Biochemist: The target is plasmid stabilization protein: MTHRVVFSEAAEKDLLDLLIYLVPQAGERIARAYVDRLIDYCSDFDTFPERGTRHDDVRPGLRTVGYRRRATIAFTIKDKTVTIVRIFHGGRDVILSDEDDAF

The starting minibinder is: MKKLYKVHIYNPKGKVLKKVKSKDPNFTVTAIDEDDGDGDEVTVPVNKKLLDSLSFSNRKLLSFSVNIATFLVKGKKGKLYKVIIIIVTR

Co-folded model of the target and the binder:
Amino acid sequence: MTHRVVFSEAAEKDLLDLLIYLVPQAGERIARAYVDRLIDYCSDFDTFPERGTRHDDVRPGLRTVGYRRRATIAFTIKDKTVTIVRIFHGGRDVILSDEDDAF
Amino acid sequence: MKKLYKVHIYNPKGKVLKKVKSKDPNFTVTAIDEDDGDGDEVTVPVNKKLLDSLSFSNRKLLSFSVNIATFLVKGKKGKLYKVIIIIVTR
Repeated sequence: MTHRVVFSEAAEKDLLDLLIYLVPQAGERIARAYVDRLIDYCSDFDTFPERGTRHDDVRPGLRTVGYRRRATIAFTIKDKTVTIVRIFHGGRDVILSDEDDAF
Repeated sequence: MKKLYKVHIYNPKGKVLKKVKSKDPNFTVTAIDEDDGDGDEVTVPVNKKLLDSLSFSNRKLLSFSVNIATFLVKGKKGKLYKVIIIIVTR
């Protein structure tokens, strides 16, 4: 069963912020490659998306999975859609608000 | 039409001194570097002349178009500061 993967506006902004964060440290080529691979990884949630750790105490249906020890992907699964809600970097705690969905 | 101009300024040790965003491509960013205690000052006058002089990469990032330029600016006391200008279009 294949799911549709979508990125929320907040997740897209997180990816933009991550790209900008990485450029001064690694250069634009390496930073772009990392962000591209992260997007590809998220897109692979179209199959077997029930992975990672559940955080129903934070938000019902919320899951997280780590990516290469630098990023945490927060997502939900509803019907046949996987929504990437946020992407956190630098080991930050997962903190969600209504604004995360209202971009 | 929906352009956002971001300017980030970094000192020689890589510390972020300033982050500014503007919808208007005409603005000046000034940052003070007190990291070594000398109080150096760097100024970046963002305008058409500066923007036209820079080589921006162009990249789509999902729904955004992102143009990035990185360059060095000399502070008043001669230290070199890394400046990144990002133009985000949606």

All structures and binding outcomes here are computed, not measured.

In the first trial, would the binder bind better or worse with aspartate in place of its Arg59?

Structural biologist: Neither; predicted binding is similar, so the parent sequence stays. Arg59, on a strand, forms a salt bridge with target Asp36 but lies against the like-charged Arg32. Aspartate only grazes Arg32, so losing both attraction and repulsion may even out.

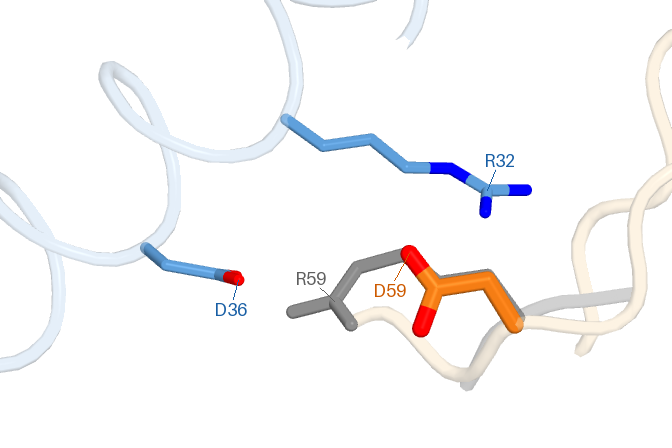
Aspartate in place of Arg59, with target Arg32 and Asp36; old side chains are gray, new ones orange and target residues blue. Dashes in these pictures mark polar contacts in a single prediction; only those that persist from model to model count as bonds in the text.

Biochemist: Are asparagine in place of Arg59 and histidine in place of Leu62 favourable edits?

Structural biologist: No, they are predicted to be strongly unfavourable. Asparagine rests against target Arg32, and histidine keeps the loop leucine's contacts with target Phe7, Glu12 and Ile39. However, binder Ser63 loses its backbone hydrogen bond to Glu12. A polar ring may suit this partly greasy patch poorly.

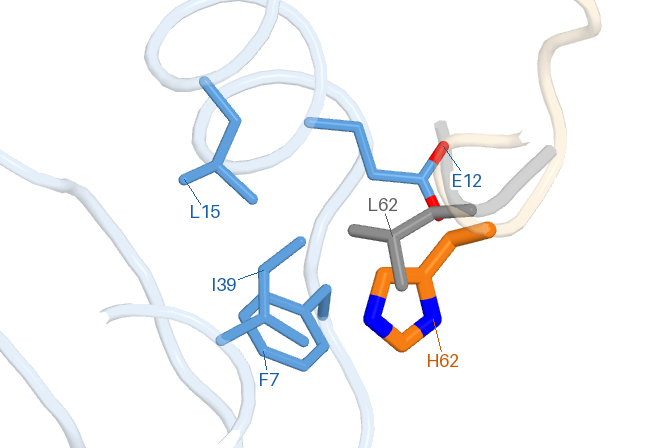
Histidine in place of Leu62, with target Phe7, Glu12, Leu15 and Ile39.

Biochemist: For tighter binding, is it worth synthesizing a variant with asparagine in place of both Leu62 and Arg90?

Structural biologist: No, it is expected to bind far worse. Asn62 hydrogen-bonds to target Glu12 but leaves Phe7 and Ile39, while Asn90 gives up a salt bridge to target Glu9. Binder Leu61 also loses target Leu15 and Leu16.

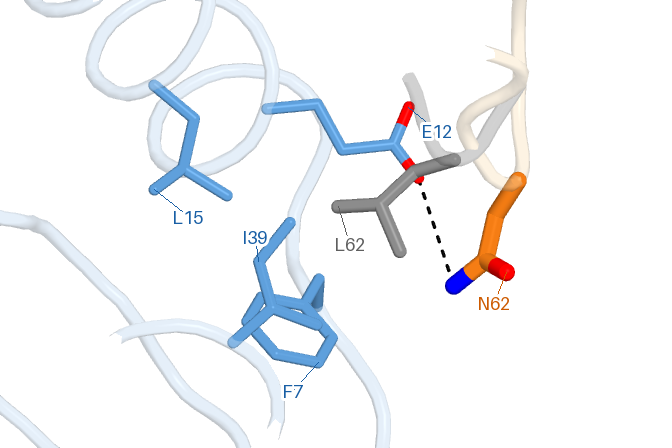
Asparagine in place of Leu62, with target Phe7, Glu12 and Ile39.

Biochemist: Glutamate in place of Met1, with phenylalanine in place of Arg59, would impair recognition. True?

Structural biologist: Not true; predicted recognition improves, and this becomes the parent sequence. Phe59 lies against target Leu19 and Arg32 without arginine's repulsion, and binder Leu61 trades target Leu16 for Leu19 and Val35. Position 1 makes no lasting contact either way, though the edits are not tested separately.

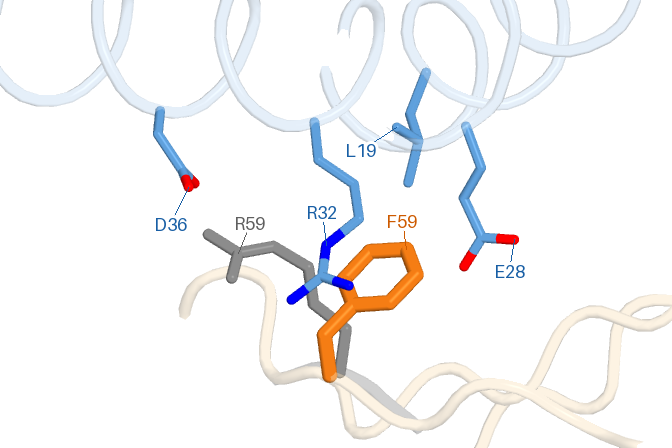
Phenylalanine in place of Arg59, with target Leu19, Arg32 and Asp36.

Biochemist: With valine in place of Tyr10, binding about equals that of the parent sequence. True or false?

Structural biologist: False; modelled binding is better, and the edit carries forward. Tyrosine, on the first strand, rests on target Pro24, which valine hardly reaches. Binder Val16 now meets Pro24 and binder Ile68 meets target Val23, so the smaller residue may let its neighbours settle closer.

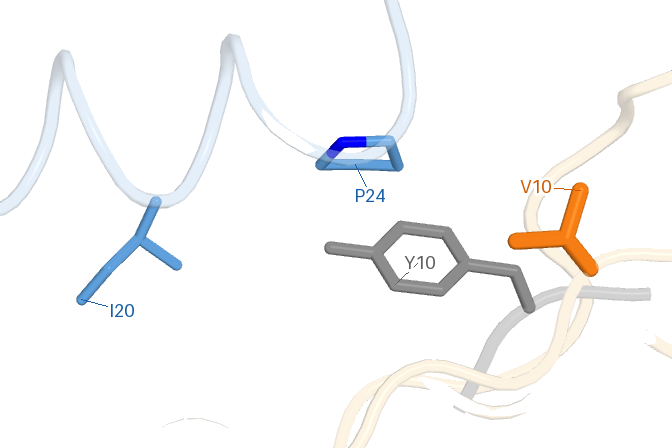
Valine in place of Tyr10, with target Ile20 and Pro24.

Biochemist: Does a variant with lysine in place of Leu61 bind less well than the parent sequence?

Structural biologist: Yes, far less well in the prediction. This strand leucine nestles among target Leu15, Leu19, Val35 and Ile39. Lysine keeps only Ile39, and its new salt bridge to target Asp36 apparently cannot repay the lost hydrophobic packing.

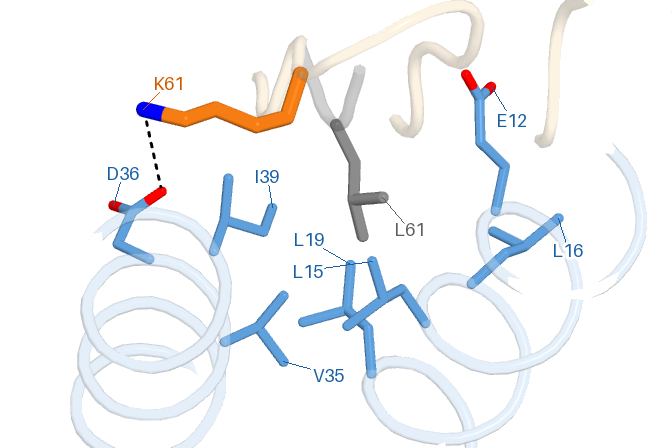
Lysine in place of Leu61, with target Leu15, Leu19, Val35, Asp36 and Ile39.

Biochemist: Would binding be better or worse with phenylalanine in place of Leu61?

Structural biologist: Worse, as modelled. The ring keeps leucine's partners and adds target Leu16, but binder Leu62 loses target Phe7, and binder Ser63 its backbone bond to target Glu12. The extra bulk may disturb the adjoining loop.

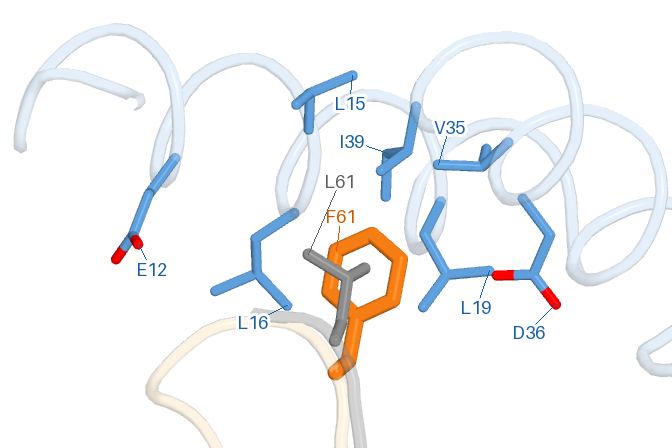
Phenylalanine in place of Leu61, with target Leu15, Leu16, Leu19, Val35 and Ile39.

Biochemist: Is arginine in place of Leu62 favourable?

Structural biologist: No, it is predicted to be unfavourable. Arginine makes backbone-mediated hydrogen bonds with target Phe7 and Glu12 but loses leucine's packing, and binder Leu61 leaves target Leu15, Leu19 and Val35. Those polar bonds seem a poor exchange.

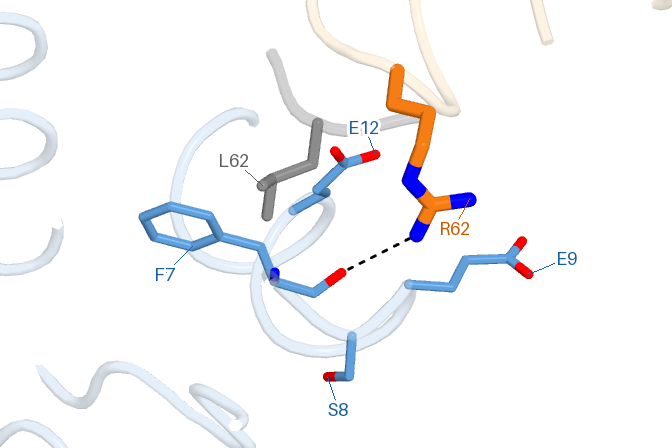
Arginine in place of Leu62, with target Phe7 and Glu12, the old binder overlaid on the new pose.

Biochemist: Is a variant worth making with asparagine in place of His8, glutamate in place of Val16 and leucine in place of Ile84?

Structural biologist: No, expected binding is worse. Asn8 still touches target Pro24, and Leu84 target Val23 and Pro24, but the binder's loop position 16 loses that proline. Binder Leu61 also trades target Leu15 and Val35 for Leu16. No single edit can be blamed.

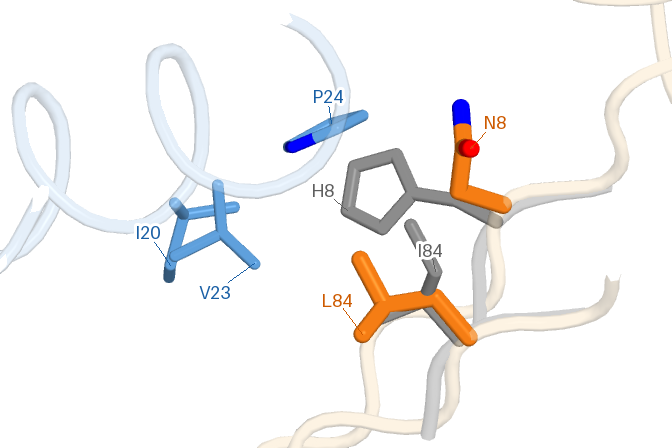
Leucine in place of Ile84 and asparagine in place of His8, with target Ile20, Val23 and Pro24.

Biochemist: Lysine in place of Ile68 would impair recognition. True?

Structural biologist: True, and the predicted loss is large. Lysine keeps this strand position's contacts with target Val23 and Glu28, even adding a salt bridge to Glu28. But binder Ser57 loses its hydrogen bond to that glutamate, perhaps through competition, and binder Leu61 and Ser63 also lose contacts.

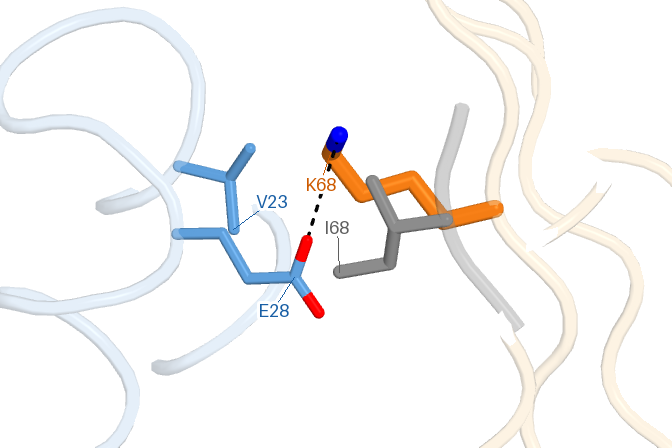
Lysine in place of Ile68, with target Val23 and Glu28.

Biochemist: Asparagine in place of both Ser57 and Phe59, plus arginine in place of Leu62, leaves binding about equal. True or false?

Structural biologist: False; computed binding is far worse. Both asparagines hydrogen-bond to target Glu28, and arginine pairs with target Glu12. However, position 59 leaves target Leu19 and Arg32, and position 62 leaves target Ile39. Again, polar gains seem unable to replace packing.

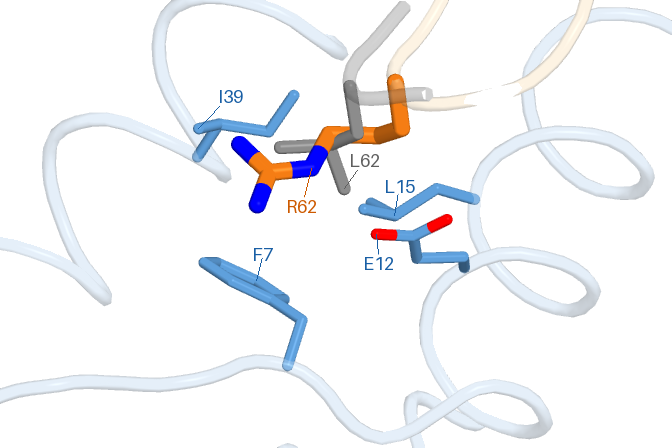
Arginine in place of Leu62, with target Phe7, Glu12, Leu15 and Ile39.

Biochemist: Does the binder bind less well with tyrosine in place of Leu62 and leucine in place of Arg90?

Structural biologist: Yes, by the prediction. Tyrosine keeps leucine's partners and adds target Leu15, but binder Leu61 loses target Leu19 and Val35. Position 90 exchanges salt bridges to target Glu9 and Glu12 for contact with Phe103. Either edit could be responsible.

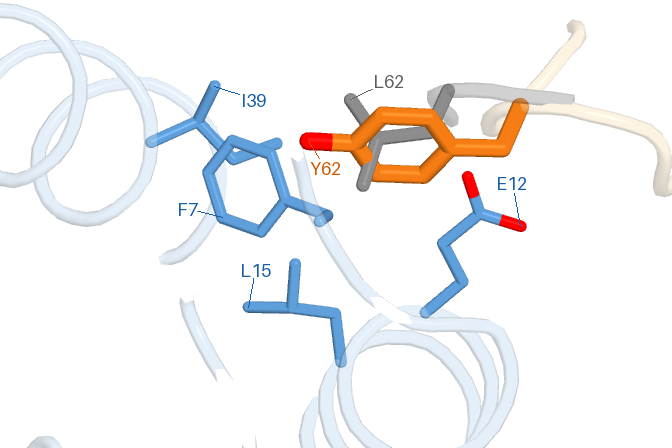
Tyrosine in place of Leu62, with target Phe7, Glu12, Leu15 and Ile39.

Biochemist: Is binding better or worse with glutamine in place of Phe59, phenylalanine in place of Leu61 and lysine in place of Leu62?

Structural biologist: Far worse, as modelled, and the pose shifts. Gln59 only skims the target, Phe61 loses target Leu19, Val35 and Ile39, and Lys62 approaches the like-charged target Arg4. Much of this segment's hydrophobic contact disappears.

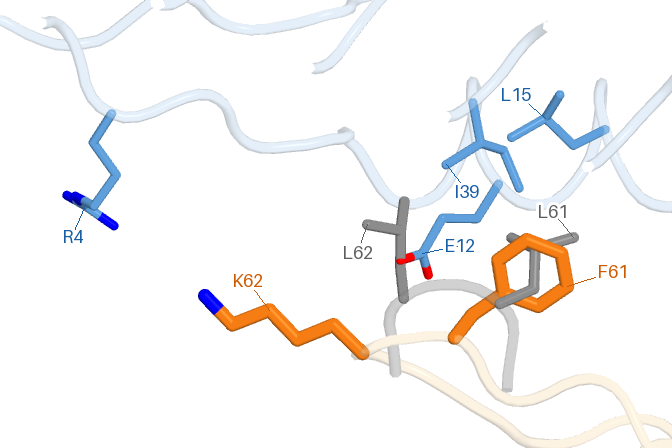
Phenylalanine in place of Leu61 and lysine in place of Leu62, with target Arg4, Glu12 and Leu15, the old binder overlaid on the new pose.

Biochemist: Are lysine in place of Leu62 and serine in place of Ile68 favourable?

Structural biologist: No, the prediction is strongly unfavourable. No reliable pose emerges, so new contacts cannot explain it. Removing hydrophobic side chains from two separate patches, around target Phe7 and Val23, is a plausible cause.

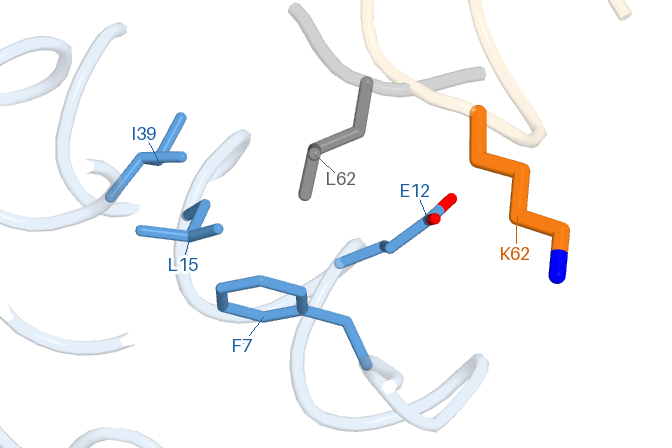
Lysine in place of Leu62, with target Phe7, Glu12 and Ile39.

Biochemist: Is a variant worth synthesizing with phenylalanine in place of Leu61, tyrosine in place of Phe64 and histidine in place of Ile68?

Structural biologist: No, it is expected to bind far worse. Phe61 retains the hydrophobic patch, but Tyr64 trades target Glu12 for Phe103, and His68 scarcely reaches target Val23 and Glu28. Binder Ser57 also loses its bond to Glu28. The bulkier side chains may fit poorly together.

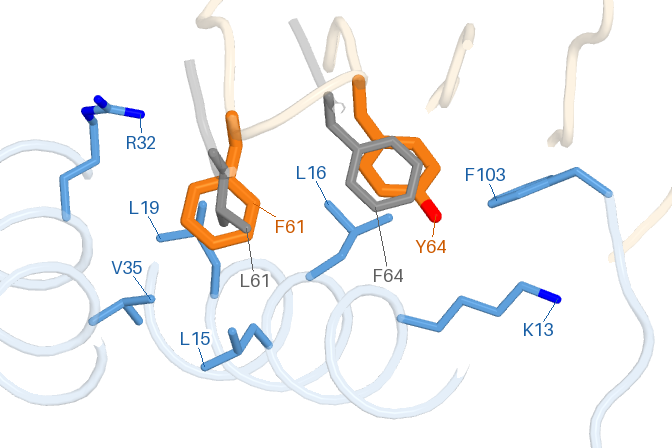
Phenylalanine in place of Leu61 and tyrosine in place of Phe64, with target Leu15, Leu16, Leu19 and Phe103.

Biochemist: Glycine in place of Val16, tyrosine in place of Leu62 and arginine in place of Phe64 would impair recognition. True?

Structural biologist: True, predicted recognition suffers. Glycine loses target Pro24, and arginine trades target Glu12 for Lys13. Tyrosine keeps leucine's partners, but binder Leu61 loses target Leu19 and Val35, as in the earlier Tyr62 trial. The ring may be displacing its neighbour.

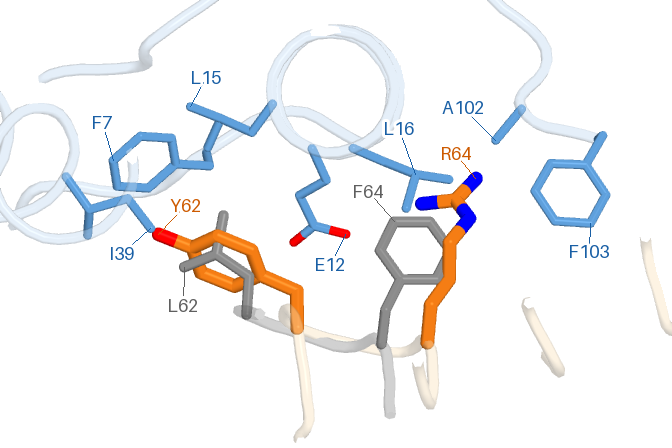
Tyrosine in place of Leu62 and arginine in place of Phe64, with target Phe7, Glu12, Leu16 and Ile39.

Biochemist: Valine in place of Lys6, serine in place of Asn67 and histidine in place of Arg90 leave binding about equal. True or false?

Structural biologist: False; predicted binding improves, and all three edits are kept. Valine, like lysine, touches target Ile20, and may better suit a strand facing that hydrophobic residue. Binder His8 gains target Ile20, and binder Ile86 gains target Val23. Position 67 makes no lasting contact either way, and position 90 loses its salt bridges. The credit cannot be divided.

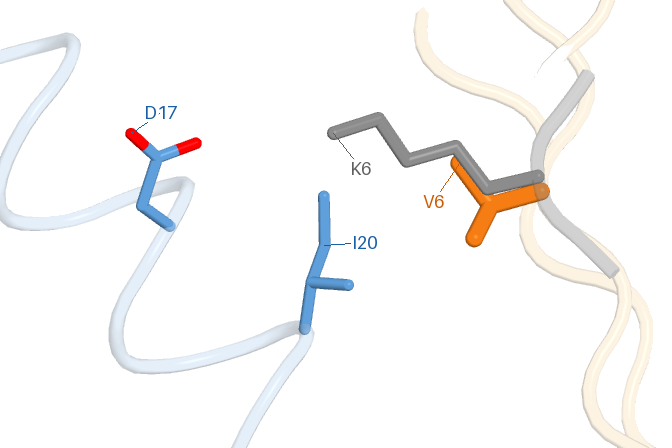
Valine in place of Lys6, with target Asp17 and Ile20.

Biochemist: Which design ranks best overall?

Structural biologist: That one, with a confidently modelled interface and far better predicted binding than the start. It carries Glu1, Val6, Val10, Phe59, Ser67 and His90: EKKLYVVHIVNPKGKVLKKVKSKDPNFTVTAIDEDDGDGDEVTVPVNKKLLDSLSFSNFKLLSFSVSIATFLVKGKKGKLYKVIIIIVTH

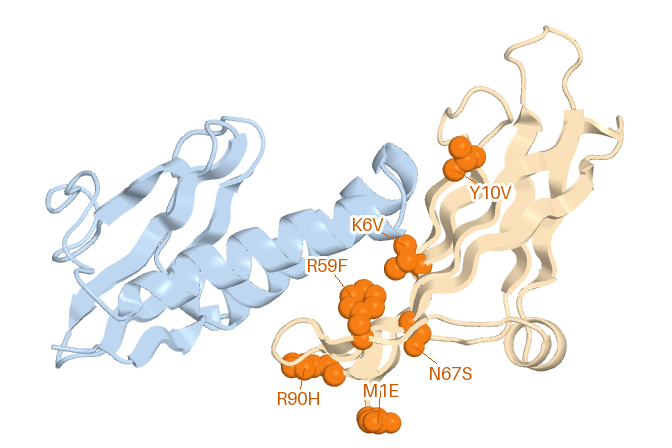
The final complex, target pale blue and binder pale orange, with side chains that differ from the start as orange spheres.

Biochemist: What does this target want from a binder?

Structural biologist: The predictions favour well-sized hydrophobic side chains against its helices. Binder Leu61 covers target Leu15, Leu19, Val35 and Ile39; binder Leu62 meets target Phe7, Glu12 and Ile39; and binder Ile68 meets target Val23 and Glu28. Every variant altering these aliphatic residues fares worse.

Around them, the best design has aromatic Phe59 and Phe64, while its Ser57 and Ser63 hydrogen-bond to target Glu28 and Glu12, respectively. Its Val6, His8, Val16, Ile84 and Ile86 cover target Ile20, Val23 and Pro24, and valine is favoured over tyrosine at binder position 10.

The predictions argue against charges at binder positions 61, 62 and 68, against larger rings at 61 and probably 62, and against giving up hydrophobic packing to gain a salt bridge or hydrogen bond.